Q: A histidine on one of the target's helices lies against both chains of this antibody Fv. The target is an anti-sigma-factor antagonist from Alphaproteobacteria.

Its sequence: MKYRFDERGDTLYVNVSDVLTFEDHEVFNPVIQEIEDGPAANVVVDLQELKTVDSAGIGLLLLANDRAKKKGKSFKISNLQGHVAVVAELFKFDQLVDVIN

The starting Fv: VH: EVQLLESGGGLVQPGGSLRLSCAASGFTSDEYLLSWVRQAPGKGLEWVSSINVITGNTYYADSVKGRFTISRDNSKNTLYLQMNSLRAEDTAVYYCARIPVLFSESEDGMDVWGQGTTVTVSS VL: QAVLTQPASLSASPGASASLTCTLRSGINVGYEVIYWYQQKPGSPPQYLLRYLSDSYKQQGSGVPSRFSGSKDASANAGILLISGLQSEDEADYYCMIPHKLHAVFGGGTKLTVL

Here is the predicted structure of the unmutated complex.
């Protein structure tokens, strides 16, 4: 899993790319920390470059959502599409987080 | 090895009802859809219905919505299709299929189809 | 508008290659879809061949010969099943499928004749 941050105004954009699986829990920790403790009031996690995800990867995104919400931040997912969207729906992720185009 | 065995097909009059069963053996995975797929004589494959084994959510082709109900008995590892208000165009071989969604070395892929059970709807 | 479109028939010679296409409808991008492929011989249920997202994310069905392979043509918005070294036993109907919104959407199928 690879990521980059792009902060614009009060919004942190997190681009997550390649793969998000159970092997990525340590690599994803800095992402959760920046979402939770960073200065941005709004978080958008962009999945456009994400090729595949497993159940643990869905769990990491749900954890990020929970940590943002506990700090009073908005949390949204963008570009949930294709295979990643199919896996997300299998675990009803799309019903548990705010999804935008 | 995973095997699927359909039963419950037969001859039924238009407007009648029929319940198909699919007995599953050797299921180990939790990351798939269980589906009914049908094939009318001389025609292609048509998806009918699926159930998400994780959430219990159900999905239907427009052609069968309101008439067919998919359900699952986890204790008996059995998938059902209740077919009501049957029409002549429902005449087909009905297959039960497992559709894996994830990429995993432990998965067998979508190679598990039953032999099919024939439903004939005629006067 | 059909979600998946396949040519109705295709012919190729023994030992040659066949390239079977599965074209997705406008609004569905092939680059984000896993394309499933099935073979069906007369009187038999469909059999799973393979599924393909990318060269890094693909799966060959158990016992399926390596001469069957998946790919994509992004400019045509199509999934491709390549069968190399064609044998007479490859004569069959071939279906593509995508699990679009957890619907198992099938193409119309291609009848492959090996002459």

How should I read the comparisons?

A: Every structure and outcome reflects a computed view of the interface, with no lab measurement behind it. Each mutant is compared with the reference, the best design so far. Numbering is sequential along each chain. Antibody residues carry VH or VL, while target residues, like that histidine, H83, have no prefix.

Q: VH L33, in CDR-H1, only grazes L90. Is VH L33I an upgrade?

A: No, a predicted downgrade. The mutant has no reliable pose, so contacts cannot explain the loss. Branching closer to the backbone may fit this spot poorly.

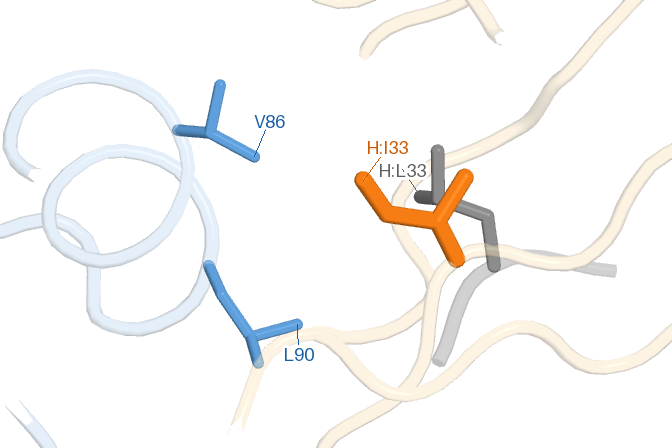
VH L33I near V86 and L90, with the old side chain gray, the new one orange and target residues blue. Throughout, dashed lines are the polar contacts of just the one model drawn; the description keeps to bonds found in a majority of the models.

Q: VL L53, in CDR-L2, brushes K51 and H83. Does VL L53W help or hurt?

A: Neither, by the prediction, so leucine stays. The mutant's placement is too uncertain to say what the larger ring touches.

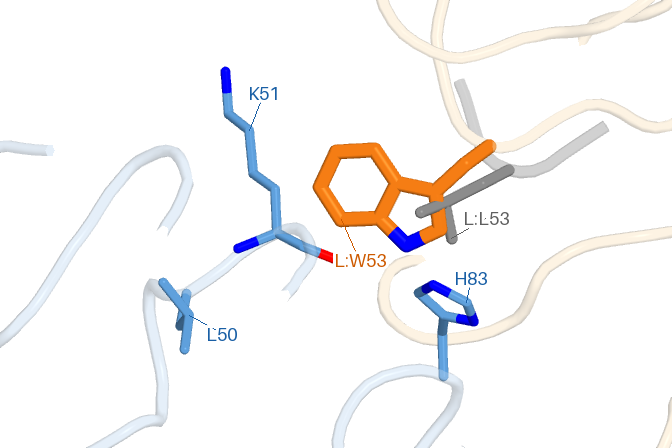
VL L53W beside target residues L50, K51 and H83.

Q: VL Y57, also in CDR-L2, rests against V19, K51 and T52. Is VL Y57M worth synthesizing if I want tighter binding?

A: Yes, likely worth it: predicted binding improves, and this becomes the reference. Methionine keeps only the T52 contact. A slimmer, flexible side chain may settle against this target loop more easily than a ring does.

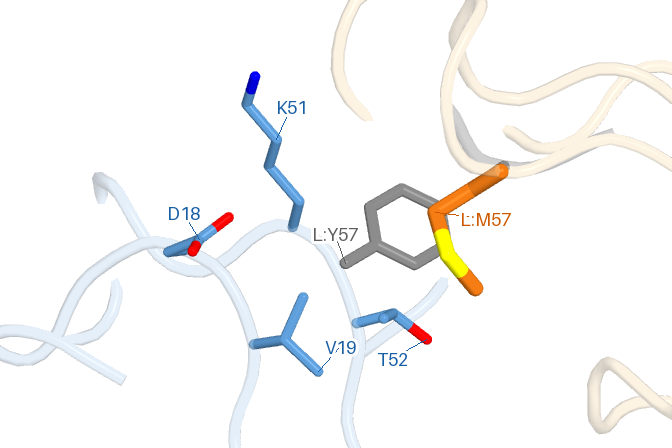
VL Y57M with target residues D18, V19, K51 and T52.

Q: VH V101, in CDR-H3, nestles against V86, V87 and L90. Any binding penalty from VH V101T?

A: Yes, a large predicted penalty, and no dependable pose emerges. Threonine has nearly valine's shape, so the likely cost is putting a hydroxyl against a hydrophobic helix face.

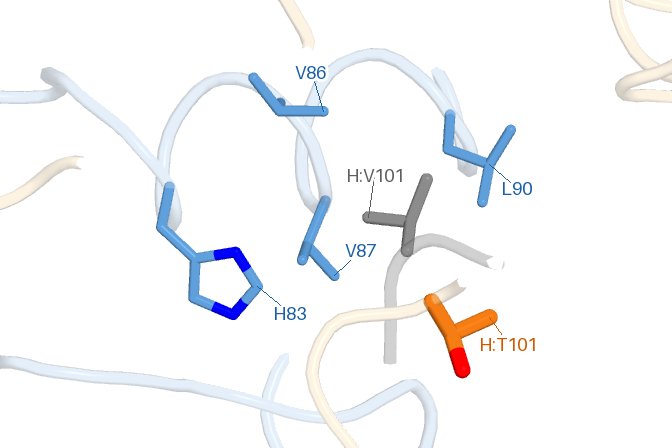
VH V101T laid onto the reference pose, with H83, V86, V87 and L90.

Q: Is VH V101W, replacing that same valine on V86, V87 and L90, expected to increase affinity?

A: No, a steep decrease is expected. The mutant cannot be placed with confidence. Tryptophan is hydrophobic, but probably far too bulky for the space valine fills.

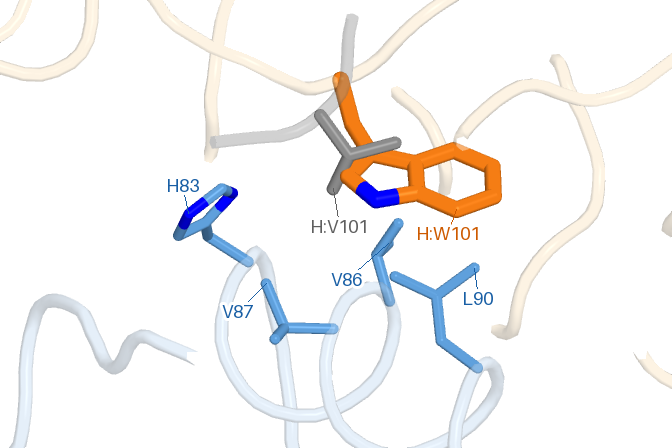
VH V101W among target residues H83, V86, V87 and L90.

Q: And is VH V101N an upgrade over valine on that patch?

A: No, a severe downgrade in the prediction, again without a trustworthy pose. An amide would presumably shed water and find no polar partner. Together, these substitutions suggest the position needs a side chain both small and nonpolar.

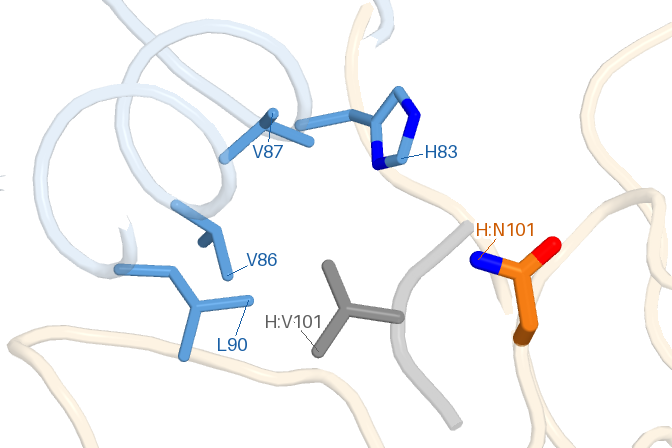
VH V101N laid onto the reference pose, with H83, V86, V87 and L90.

Q: VL E33, in CDR-L1, lies against G82. Does VL E33L help or hurt?

A: It hurts predicted binding badly. No clear bound arrangement emerges, and the old glycine contact does not explain so large a loss.

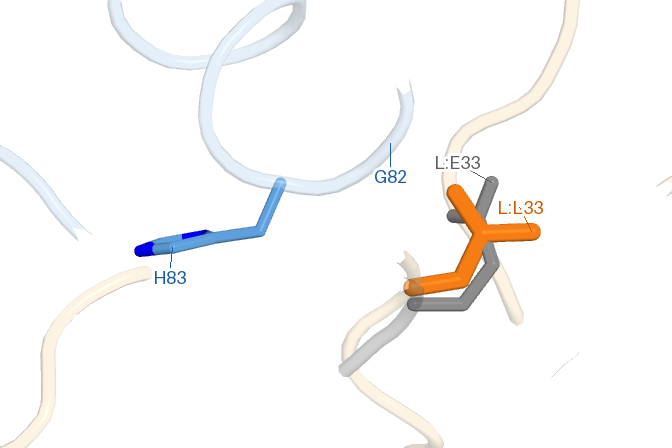
VL E33L laid onto the reference pose, with G82 and H83.

Q: VH I54, in CDR-H2, leans on L90 and F91. Is VH I54R worth making for tighter binding?

A: No, it is predicted to bind worse. Arginine keeps F91 but loses L90. Elsewhere VH Y59 reaches E89, VL Y32 reaches K51 and VL L102 reaches V86, apparently without compensating. A charged side chain probably covers this greasy patch less well.

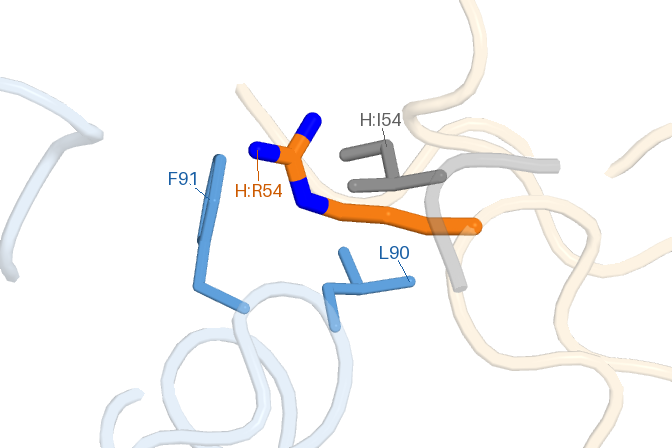
VH I54R beside target residues L90 and F91.

Q: VL P99, in CDR-L3, touches V86. Any binding penalty from VL P99L?

A: None; it is a predicted bonus, and the reference now carries VL Y57M/P99L. Leucine still meets V86, and VH L102 gains contact with F91. The longer nonpolar side chain may fill the space better, or removing proline may let the loop adjust.

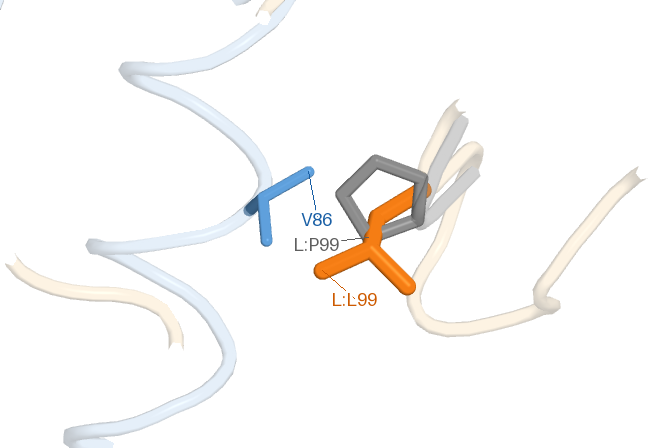
VL P99L next to target residue V86.

Q: In this reference, VL E33 just skims G82. Is VL E33Y expected to increase affinity?

A: No, essentially no change is expected, so glutamate stays. Tyrosine sits more fully on G82, and VH E31 picks up F91, to no net benefit. Since an uncharged residue is tolerated, loss of charge alone is unlikely to explain the leucine result here.

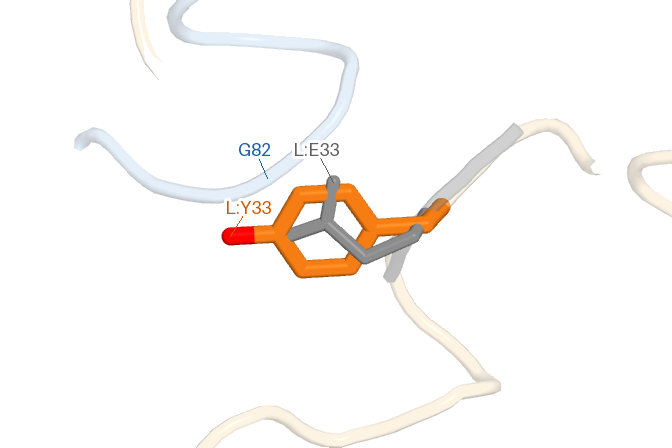
VL E33Y next to target residue G82.

Q: VH N52, in CDR-H2, presses against L90 and hydrogen-bonds to its backbone. Is VH N52S an upgrade?

A: No, a computed downgrade. Serine loses the hydrogen bond and hardly reaches L90, although VL Y32 gains contact with K51. It is polar, but probably too short to stand in for the amide.

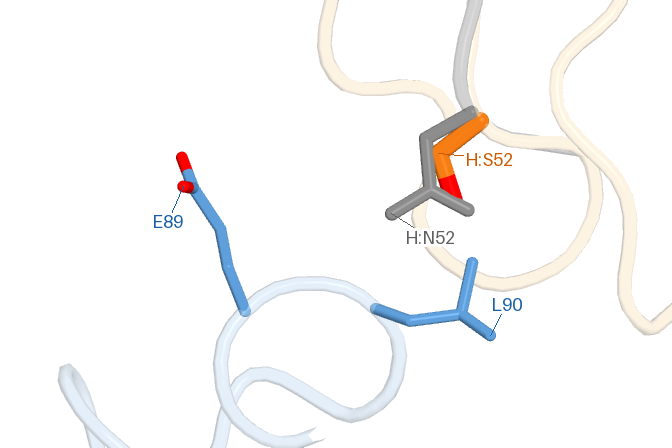
VH N52S with target residues E89 and L90.

Q: VL M57 rests on T52. Does VL M57T help or hurt?

A: It helps in the prediction, making VL Y57T/P99L the reference. Threonine also rests on T52, so the contacts do not reveal why. The progression from tyrosine through methionine to threonine suggests that a compact side chain suits this spot.

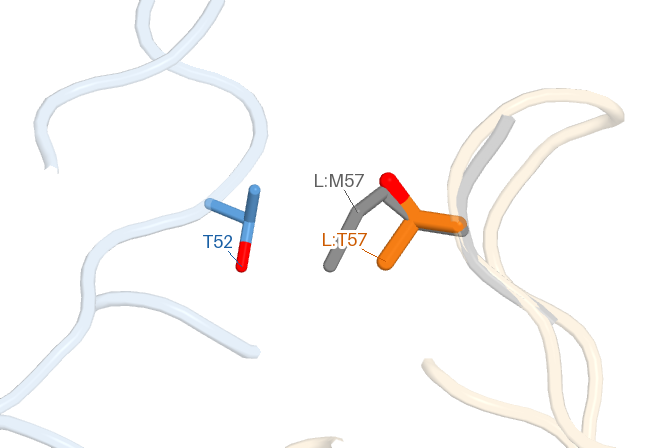
VL M57T beside target residue T52.

Q: VH L102, in CDR-H3, fits against V87 and F91. Is VH L102F worth synthesizing for tighter binding?

A: No, it is predicted to bind far worse. Phenylalanine keeps those neighbours and adds D54 and L90, but touching more need not mean fitting better. The rigid ring may crowd the helix or shield the charged D54 from water.

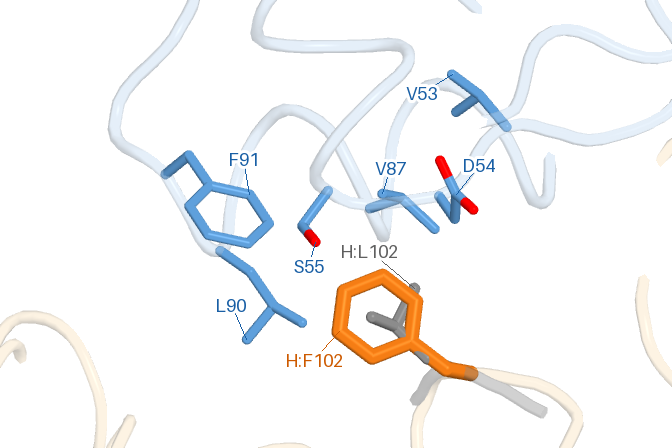
VH L102F among target residues V53, D54, S55, V87, L90 and F91.

Q: On the other chain, VL L102 in CDR-L3 lies along E89. Any binding penalty from VL L102Y?

A: Yes, a heavy one is predicted. Tyrosine still lies along E89, so the contacts leave the drop unexplained. One possibility is that the ring is too large here.

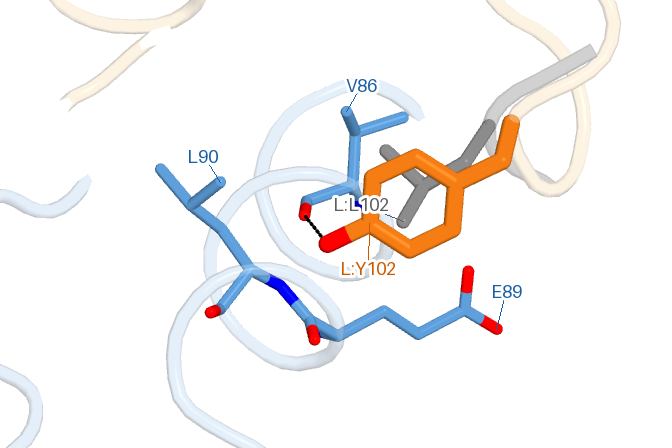
VL L102Y with target residues V86, E89 and L90.

Q: VL L53 now sits against K51 and H83. Is VL L53T expected to increase affinity?

A: No, a decrease is expected. Threonine touches T52 instead, and VH V101 loses contact with V86. Leucine's longer hydrocarbon probably spans the lysine stem and histidine ring in a way threonine cannot.

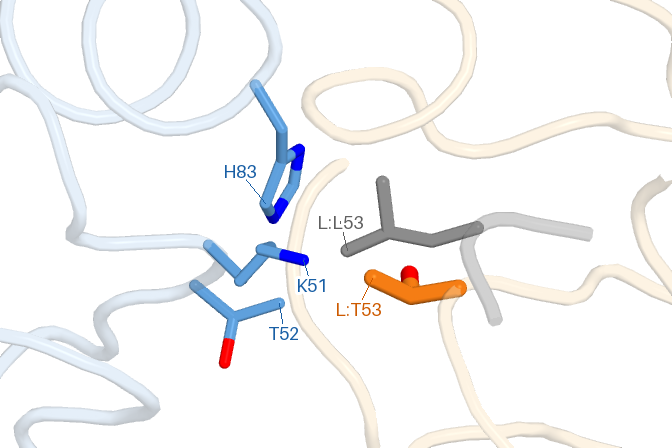
VL L53T near target residues K51, T52 and H83.

Q: VH I54 still leans on L90 and F91. Is VH I54R an upgrade on the current reference?

A: No, once more a predicted downgrade. Arginine retains only F91, and VH N52 also stops packing against L90. A loss in both backgrounds supports the idea that L90 needs a nonpolar neighbour here.

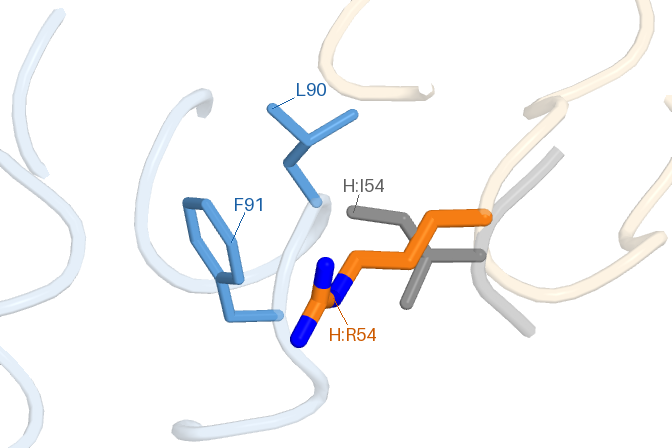
VH I54R with target residues L90 and F91.

Q: Which design comes out best overall?

A: VL Y57T/P99L, with VH unchanged. It is predicted to bind far better than the start, though confidence in its modelled interface is only moderate.

Its sequence: VH: EVQLLESGGGLVQPGGSLRLSCAASGFTSDEYLLSWVRQAPGKGLEWVSSINVITGNTYYADSVKGRFTISRDNSKNTLYLQMNSLRAEDTAVYYCARIPVLFSESEDGMDVWGQGTTVTVSS VL: QAVLTQPASLSASPGASASLTCTLRSGINVGYEVIYWYQQKPGSPPQYLLRYLSDSTKQQGSGVPSRFSGSKDASANAGILLISGLQSEDEADYYCMILHKLHAVFGGGTKLTVL

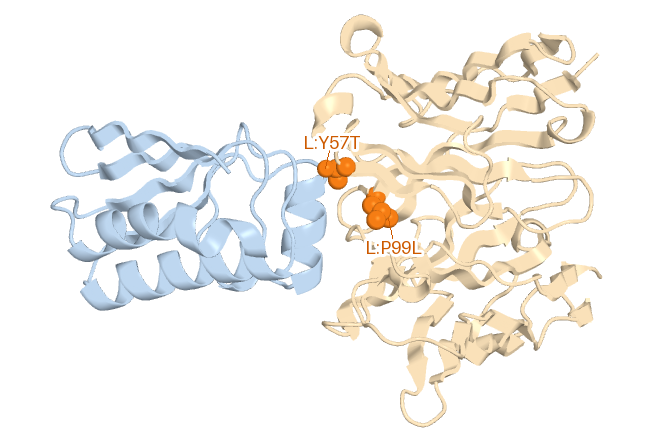
The whole final complex, with the target pale blue, the Fv pale orange and the side chains of VL Y57T/P99L as orange spheres.

Q: So what does this target want from a binder?

A: The predictions favor closely fitted aliphatic side chains over the helical patch of V86, V87, L90 and F91. That means valine at VH 101, leucine at VH 102 and VL 99, and isoleucine at VH 54, with VL L102 alongside E89.

Around that patch, they favor asparagine at VH 52, long enough to hydrogen-bond to the L90 backbone, and a compact threonine at VL 57 against T52. VL 53 seems to need leucine's reach toward K51 and H83, with no gain from tryptophan. H83 also meets VH F103 and VL V34 and forms a backbone hydrogen bond with VL Y32, while VH Y59 hydrogen-bonds to E89, though no substitution tests those antibody positions.

The predictions argue against polar or bulky residues at VH 101, phenylalanine at VH 102, tyrosine at VL 102 and arginine at VH 54. They also disfavor shortening VH N52 or VL L53, isoleucine at VH 33 and leucine at VL 33. Overall, they reward a side chain's fit more than the number of residues it touches.